The target is a bacterial thiamine pyrophosphate enzyme N-terminal TPP-binding domain-containing protein.

Target sequence: MKREVAAEIVDSLKEAGVDFVATLTEANLHDLVIALGEDPAIHHVPVTREEEGIGVCAGAYLGGKKPAMVMMNAGFLLSANAIATVCIHPGIPVLMLIGHSGGVGEENAGHATVGALTEPVLQAMHIVYEKVGRFEEIRPAVRDSQTLARSSRRPTAIVLNKQALR

Starting nanobody, numbered sequentially along the chain: EVQLVESGGGVVQPGGSLRLSCAASGFSVRDSTMSWVRQAPGKGPEWVSSILVVLGLILYADSVKGRFTISRDNSKNTLYLQMNSLRPEDTALYYCAKEDFTDYGGDGYSSQGTLVTVSS

Folding the sequences together gives this model.
């Protein structure tokens, strides 16, 4: 991910009112994680397990923050039960930024499966999501997804096409 | 130790059917997310179908919906793929996988696969 893309994502999150972000420390979104950690307007919490990230975001919301979770698509799949029980059932809005790998040209079988399952699982959970593959799509997608999450009291997602945004 | 052994592949005419089996040992198929993946000659791997533990989901790639059915027999610890209305583009090495989603670049185990050839 280019550093200017990471900066635009962070600026877009701040403009949408996000002030708390949990990130998985092993995420392939390195430049984004650095940019989040360097921004004083965002309370950045790196976590080691995706379920922890969902939990701290829910706690942050209950404490008056406007949370987002940053993870890769494998992390989303691992977190699906936590998202359903901790966010969807209680009506907690968390914006999820999901890095997507396993697209066209993937040679690894594990990446192919994870890449192929991401959208079907989002659809099965009735999570509204936007796919972002162009720089100019970042700001409106973040704004609209955060607005929807808060108005519907449900998690929403942005699926970041890392190959298109690199 | 986790082991997966595929069988049921072969040569079939277009429009035909095959049933693939994946006998598992070292873990319970009932308690695991299980997938079928295929790899055509000279192409990368393509996800076909999964039974997920999470939310009890059964999912299919768009290219196989309505033609393929994933199932399992917990008493035999075996995963199945019923393939109907086969097409030449379904020709591939088919293998099953136990998904742990913690392995982006590697996998927790390998399987040999079973070859399906669809030709007239």
């Amino acid at each position: 991910m280019k550093r200017e893309v990471a900066a635009e994502i962070v600026d877009s999150l701040k403009e949408a009112g996000v002030d708390f972000v949990a990130t998985l420390t092993e995420a392939n979104l390195h430049d984004l994680v650095i940019a989040l950690g360097e921004d004083p307007a965002i309370h950045h919490v790196p976590v080691t397990r995706e379920e922890e990230g969902i939990g701290v975001c829910a706690g942050a919301y209950l404490g008056g923050k406007k949370p987002a979770m940053v993870m890769m698509n494998a992390g989303f799949l691992l977190s699906a039960n936590a998202i359903a029980t901790v966010c969807i059932h209680p009506g907690i809005p968390v914006l999820m930024l999901i890095g997507h790998s396993g697209g066209v040209g993937e040679e690894n079988a594990g990446h192919a499966t994870v890449g192929a399952l991401t959208e079907p699982v989002l659809q099965a959970m009735h999570i509204v999501y936007e796919k972002v593959g162009r720089f100019e799509e970042i700001r409106p997608a973040v704004r609209d997804s955060q607005t929807l999450a808060r108005s519907s009291r449900r998690p929403t997602a942005i699926v970041l096409n890392k190959q298109a945004l690199r | 130790e986790v082991q997966l052994v595929e069988s049921g592949g072969g040569v079939v005419q277009p429009g035909g059917s095959l049933r693939l089996s994946c006998a598992a040992s070292g873990f319970s198929v009932r308690d695991s997310t299980m997938s079928w993946v295929r790899q055509a000659p000279g192409k990368g791997p393509e996800w076909v179908s999964s039974i997920l533990v999470v939310l009890g989901l059964i999912l299919y790639a768009d290219s196989v919906k309505g033609r393929f059915t994933i199932s399992r027999d917990n008493s035999k610890n075996t995963l199945y793929l019923q393939m109907n209305s086969l097409r030449p583009e379904d020709t591939a090495l088919y293998y099953c996988a136990k998904e742990d989603f913690t392995d982006y670049g590697g996998d927790g185990y390998s399987s040999q696969g079973t070859l399906v050839t669809v030709s007239s």

Each variant's structure and change in binding are a model's predictions, not measurements.

## Glu99Leu and Phe101Val

What happens when the binder's third loop, CDR3, takes both Glu99Leu and Phe101Val? Predicted affinity is lower, so the start remains the working design. Glu99 originally rests against target Thr113, and Phe101 against target Leu77, Leu78, Val114 and Leu117. The variant cannot be placed reliably, and the pair does not separate the two effects.

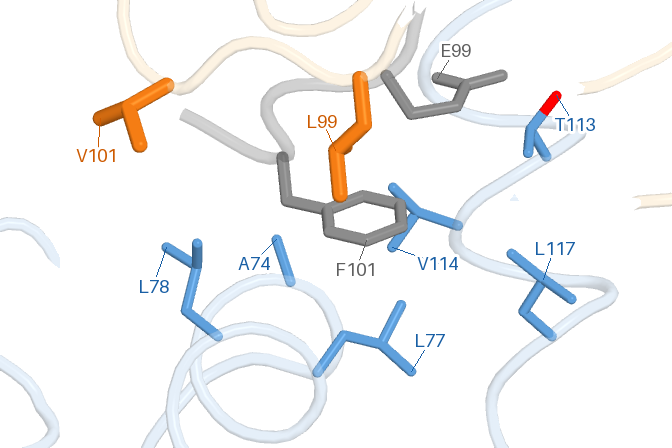
Glu99Leu and Phe101Val overlaid on the earlier pose near target Leu77, Thr113 and Leu117, with old side chains gray, new ones orange and target residues blue. Here and below, any dashes link polar atoms that lie close in one sampled model; the description keeps to bonds found in a majority of the models.

## Glu99Leu

How does Glu99Leu fare alone? It is predicted to diminish binding sharply, even more than the pair. Leucine's contacts are uncertain, but glutamate's carboxylate may suit the hydroxyl of target Thr113 better than a hydrocarbon does.

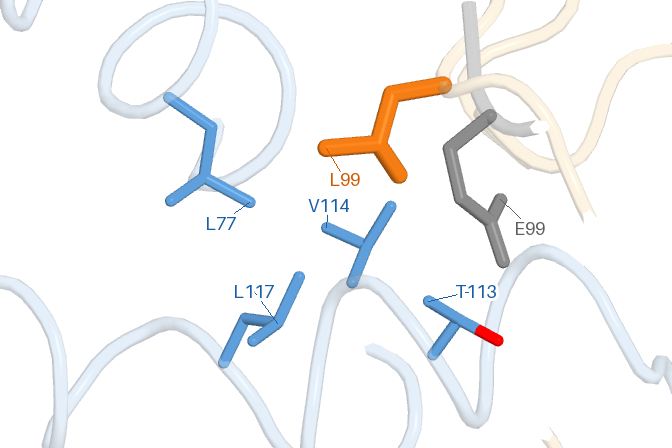
Glu99Leu beside target Leu77, Thr113, Val114 and Leu117.

## Leu57Lys

What does Leu57Lys do in the binder's CDR2? Predicted affinity is much lower. Leucine lies against target Ala124, while the lysine variant has no dependable placement. Alanine's methyl group offers nothing to balance a charge, which may explain the loss.

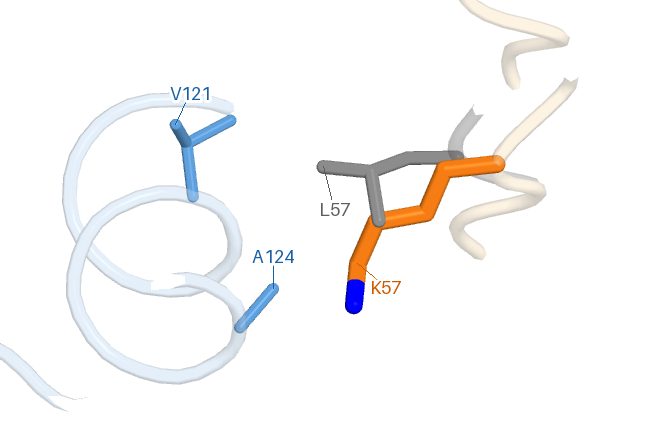
Leu57Lys overlaid on the earlier pose, with target Val121 and Ala124.

## Phe101Ile

Can Phe101Ile do the ring's job with a branched side chain? Predicted affinity falls steeply, and the binding arrangement becomes unclear. Isoleucine is still hydrophobic, but it probably cannot span target Leu77, Leu78, Val114 and Leu117 as the broad ring does.

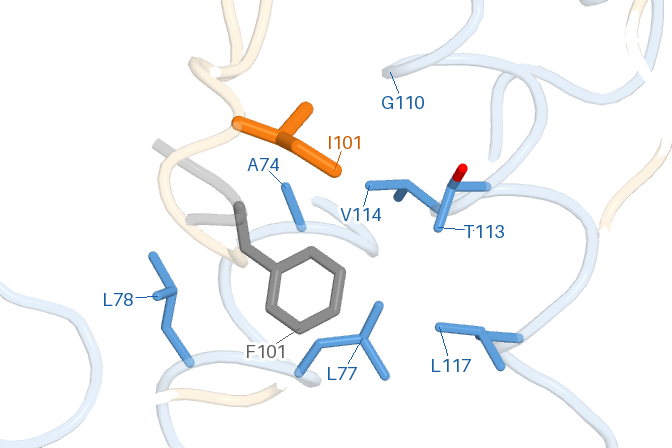
Phe101Ile among target Leu77, Leu78, Val114 and Leu117.

## Tyr104Leu

What about Tyr104Leu, further along CDR3? It is predicted to diminish binding greatly. Tyrosine contacts target Met72, Ala74 and His111, with a backbone hydrogen bond to His111. Leucine has neither its ring nor its hydroxyl, and the model cannot say which contacts survive.

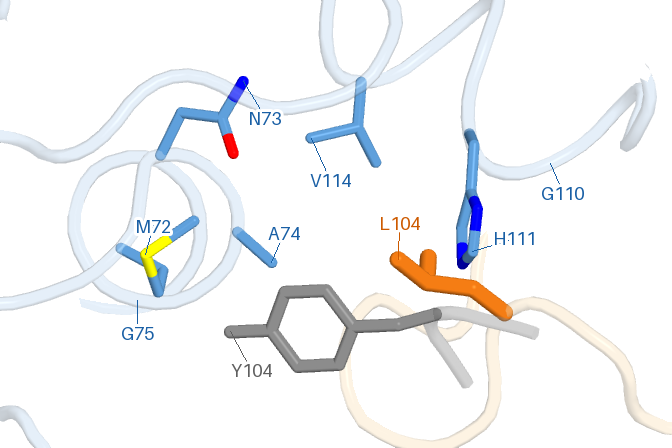
Tyr104Leu near target Met72, Ala74 and His111.

## Tyr104Phe

Does Tyr104Phe, which keeps the ring, behave differently? Predicted affinity is again far lower, with no trustworthy picture of the complex. Only the hydroxyl is gone, suggesting that a purely hydrophobic side chain is a poor match beside target Met72, Ala74 and His111.

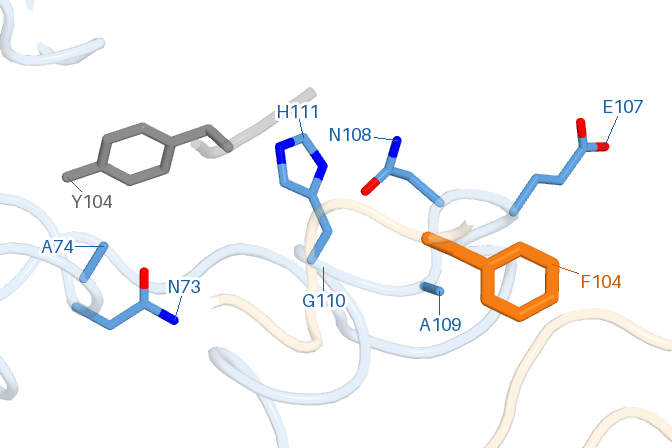
Tyr104Phe overlaid on the earlier pose, near target Ala74, Asn108 and His111.

## Val54Asp and Tyr104Ser

What comes of pairing Val54Asp in CDR2 with Tyr104Ser in CDR3? Predicted affinity is much higher, and this becomes the working design. Valine meets target Ala80 and Asn81, whereas aspartate keeps only Asn81, a plausible polar partner. Binder Leu55 gains contact with target Ala84.

Serine gives up tyrosine's packing and backbone hydrogen bond, just grazing target Asn108 and His111. The ring is thus dispensable in this setting, though neither mutation can be credited alone.

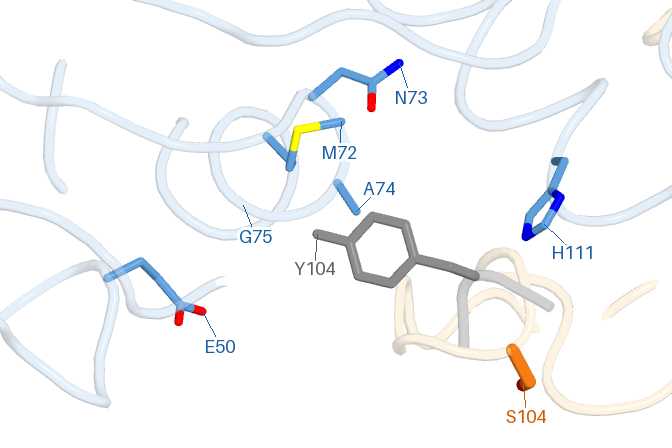
Tyr104Ser with target Met72, Ala74 and His111.

## Phe101Val

How does the new working design respond to Phe101Val? Its predicted affinity drops a long way. Valine's position is unresolved, but like isoleucine it seems too small for the patch phenylalanine covers: target Leu77, Leu78, Val114 and Leu117.

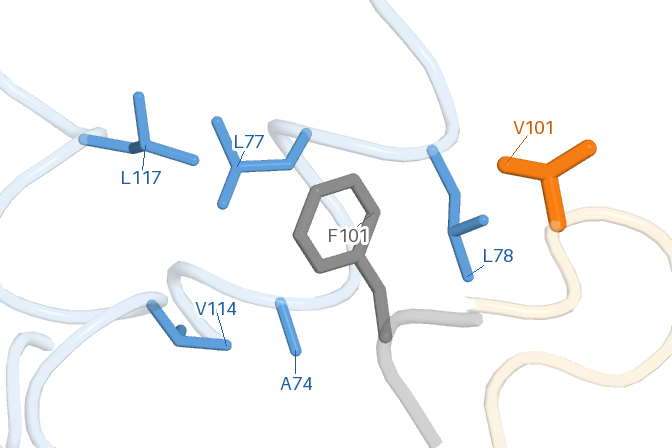
Phe101Val overlaid on the earlier pose, facing target Leu77, Leu78, Val114 and Leu117.

## Leu55Asp

What if Leu55Asp gives CDR2 a second aspartate? Predicted affinity is far lower, and the nanobody has no clear placement. Leucine nestles against target Ala80, Asn81, Ala84 and Met125. Burying a charge on this mostly nonpolar surface is probably costly, as may be its closeness to binder Asp54.

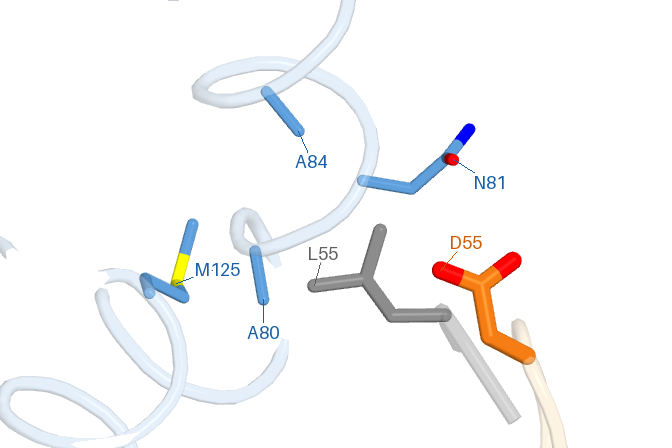
Leu55Asp beside target Ala80, Asn81, Ala84 and Met125.

## Leu55Thr

Is the uncharged Leu55Thr any different? It too is predicted to diminish binding heavily, leaving the new contacts unknown. Charge therefore cannot be the whole story: reaching target Ala84 and Met125 likely takes leucine's longer hydrophobic side chain.

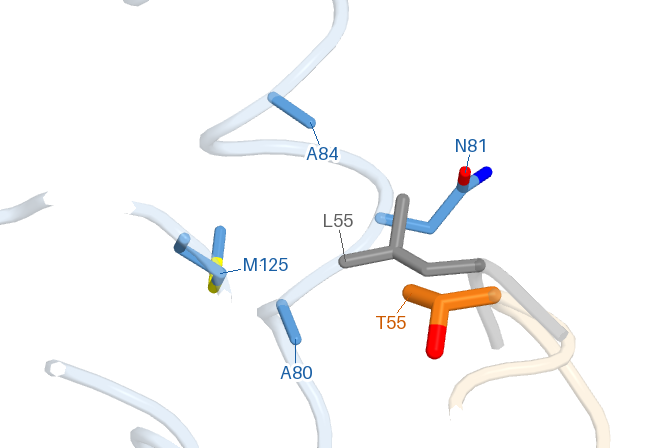
Leu55Thr beside target Ala80, Asn81, Ala84 and Met125.

## Ser50Trp

What does Ser50Trp bring to the edge of CDR2? It brings a much lower predicted affinity. Serine only brushes target Leu117, but light contact need not mean spare room. Tryptophan may crowd the interface, though the modelled complex is too uncertain to show it.

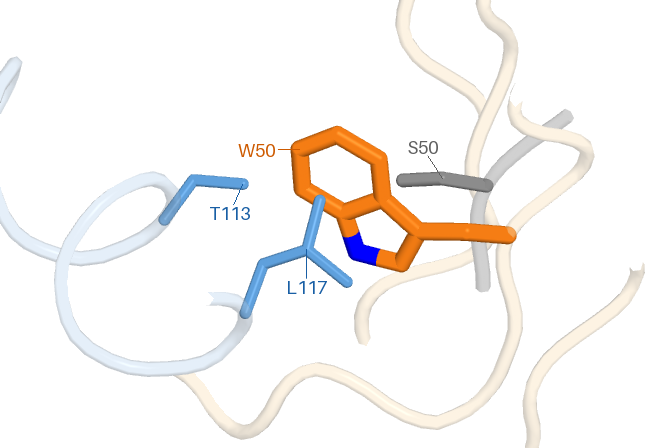
Ser50Trp near target Thr113 and Leu117.

## Glu99Trp

How does a large aromatic fare in Glu99Trp? Predicted affinity is far lower, and no reliable contact replaces glutamate's with target Thr113. Since leucine also loses ground here, the position appears to prefer glutamate's polarity or flexible shape.

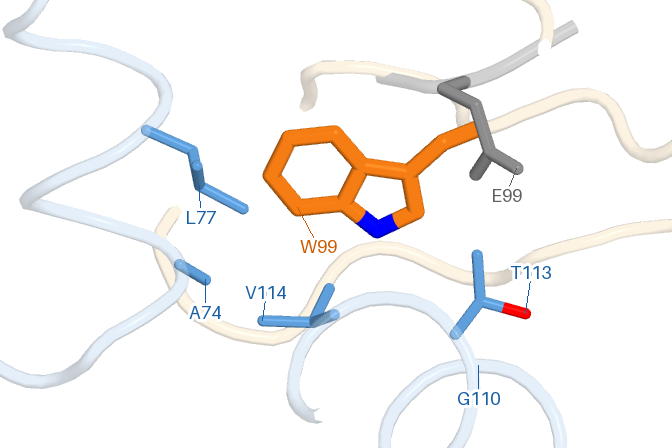
Glu99Trp with target Leu77, Thr113 and Val114.

## Ser104Asn

Does Ser104Asn make a difference? Predicted affinity is essentially unchanged, so serine stays. Its faint contacts with target Asn108 and His111 give way to no lasting contact, which suggests that either small polar residue will do.

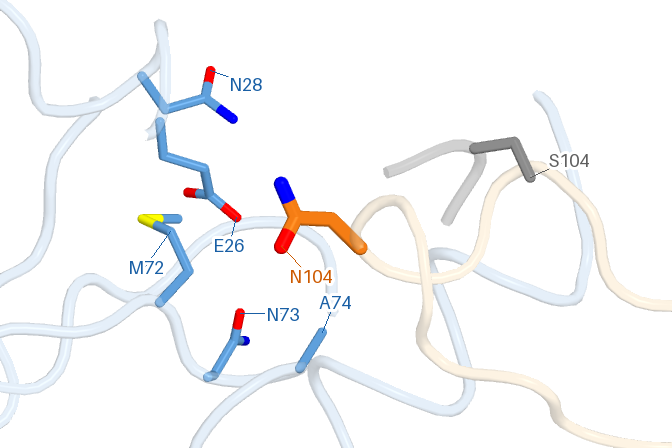
Ser104Asn, with the earlier binder overlaid on the new pose, near target Asn28, Met72 and Ala74.

## Gly105Trp

What follows from Gly105Trp, next door in CDR3? It is predicted to diminish binding. Glycine skims target Asn108, Gly110 and His111, while tryptophan presses against His111 and makes a backbone hydrogen bond to it. These firmer contacts do not explain the loss; perhaps the loop needs glycine's flexibility.

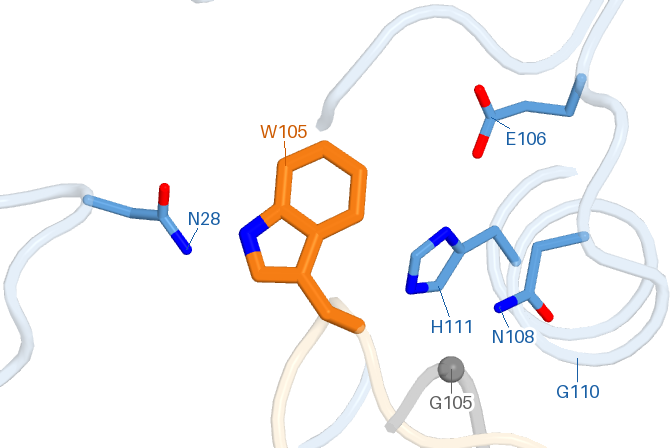
Gly105Trp beside target Asn108, Gly110 and His111.

## Gly106Ala

And Gly106Ala, at the following glycine? Predicted affinity is higher, and the mutation joins the working design. A glancing contact with target Gly110 disappears and nothing steady replaces it, so any benefit may come from alanine restricting the loop's shape.

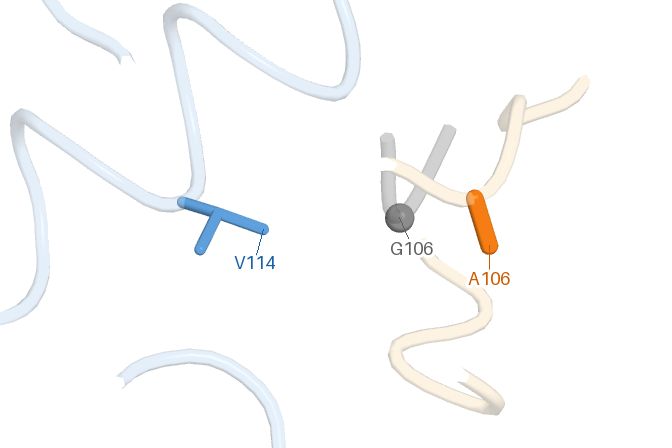
Gly106Ala with target Val114.

## Asp103Asn

What does removing a CDR3 charge with Asp103Asn do? It is predicted to boost binding and is carried forward. Aspartate grazes target Ala74 and asparagine holds no regular contact, but binder Thr102 now leans on target Leu78. The neutral amide may help indirectly by letting the loop settle differently.

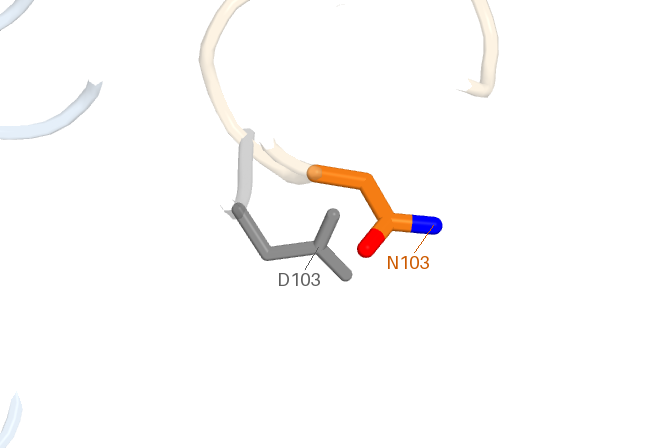
Asp103Asn, with no target residue close enough to draw.

## Leu59Asp

How does Leu59Asp play out just past CDR2? Predicted affinity is much lower, so leucine remains. It sits against target Pro120 and Val121, whose nonpolar side chains would probably not repay aspartate for shedding water. The variant's own contacts cannot be established.

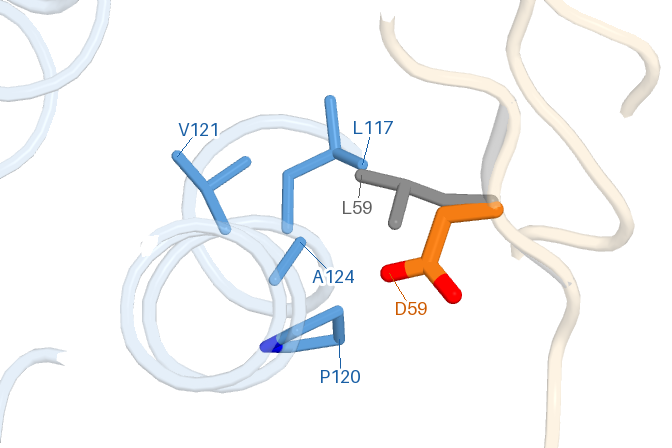
Leu59Asp overlaid on the earlier pose, near target Pro120 and Val121.

## Gly108Ser

What is the effect of Gly108Ser, late in CDR3? Predicted affinity is higher, and the working design takes the serine. Glycine has no consistent target contact, while serine lightly meets target Gly110. That seems too little to explain the gain, so reduced loop flexibility may contribute.

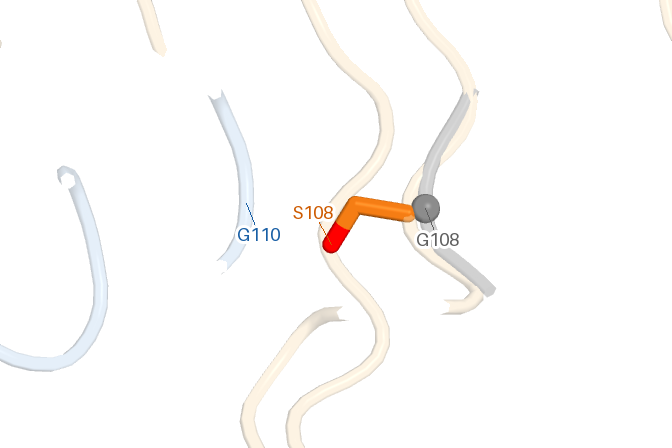
Gly108Ser near target Gly110.

## What the target wants

The best design combines Val54Asp, Asp103Asn, Tyr104Ser, Gly106Ala and Gly108Ser. Its predicted affinity is far higher than the start's, and its interface is modelled with confidence.

Final sequence: EVQLVESGGGVVQPGGSLRLSCAASGFSVRDSTMSWVRQAPGKGPEWVSSILVDLGLILYADSVKGRFTISRDNSKNTLYLQMNSLRPEDTALYYCAKEDFTNSGADSYSSQGTLVTVSS

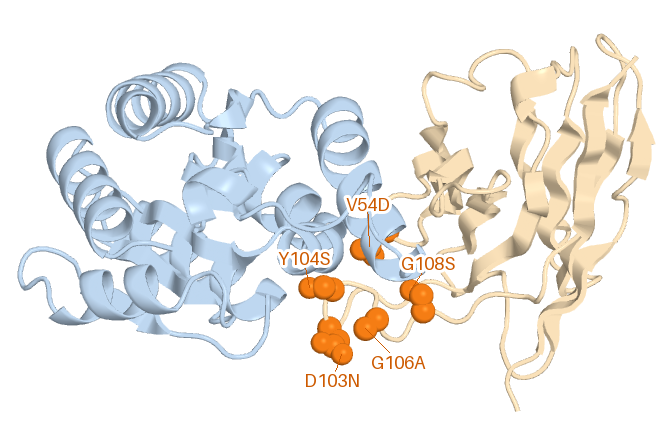
The whole final complex, with the target pale blue, the binder pale orange and side chains that differ from the start as orange spheres.

The predictions favor a largely hydrophobic interface on the target's helices. Binder Phe101 lays a broad ring across target Leu77, Leu78, Val114 and Leu117. Binder Leu55 covers target Ala80, Asn81, Ala84 and Met125, while binder Leu57 meets target Ala124 and binder Leu59 meets target Pro120 and Val121. The binder's Pro45, Trp47, Leu52 and Tyr95 also make contact, though no variant tests them.

Elsewhere in the binder, the predictions favor glutamate at 99 against target Thr113, and aspartate at 54 against target Asn81 in combination with a small polar residue at 104. They also prefer Asn103, Ala106 and Ser108, which hardly contact the target and may shape CDR3.

They disfavor shrinking Phe101, swapping the tested leucines for polar or charged residues, putting purely hydrophobic side chains at 99 or 104, and adding tryptophan's bulk at 50, 99 or 105.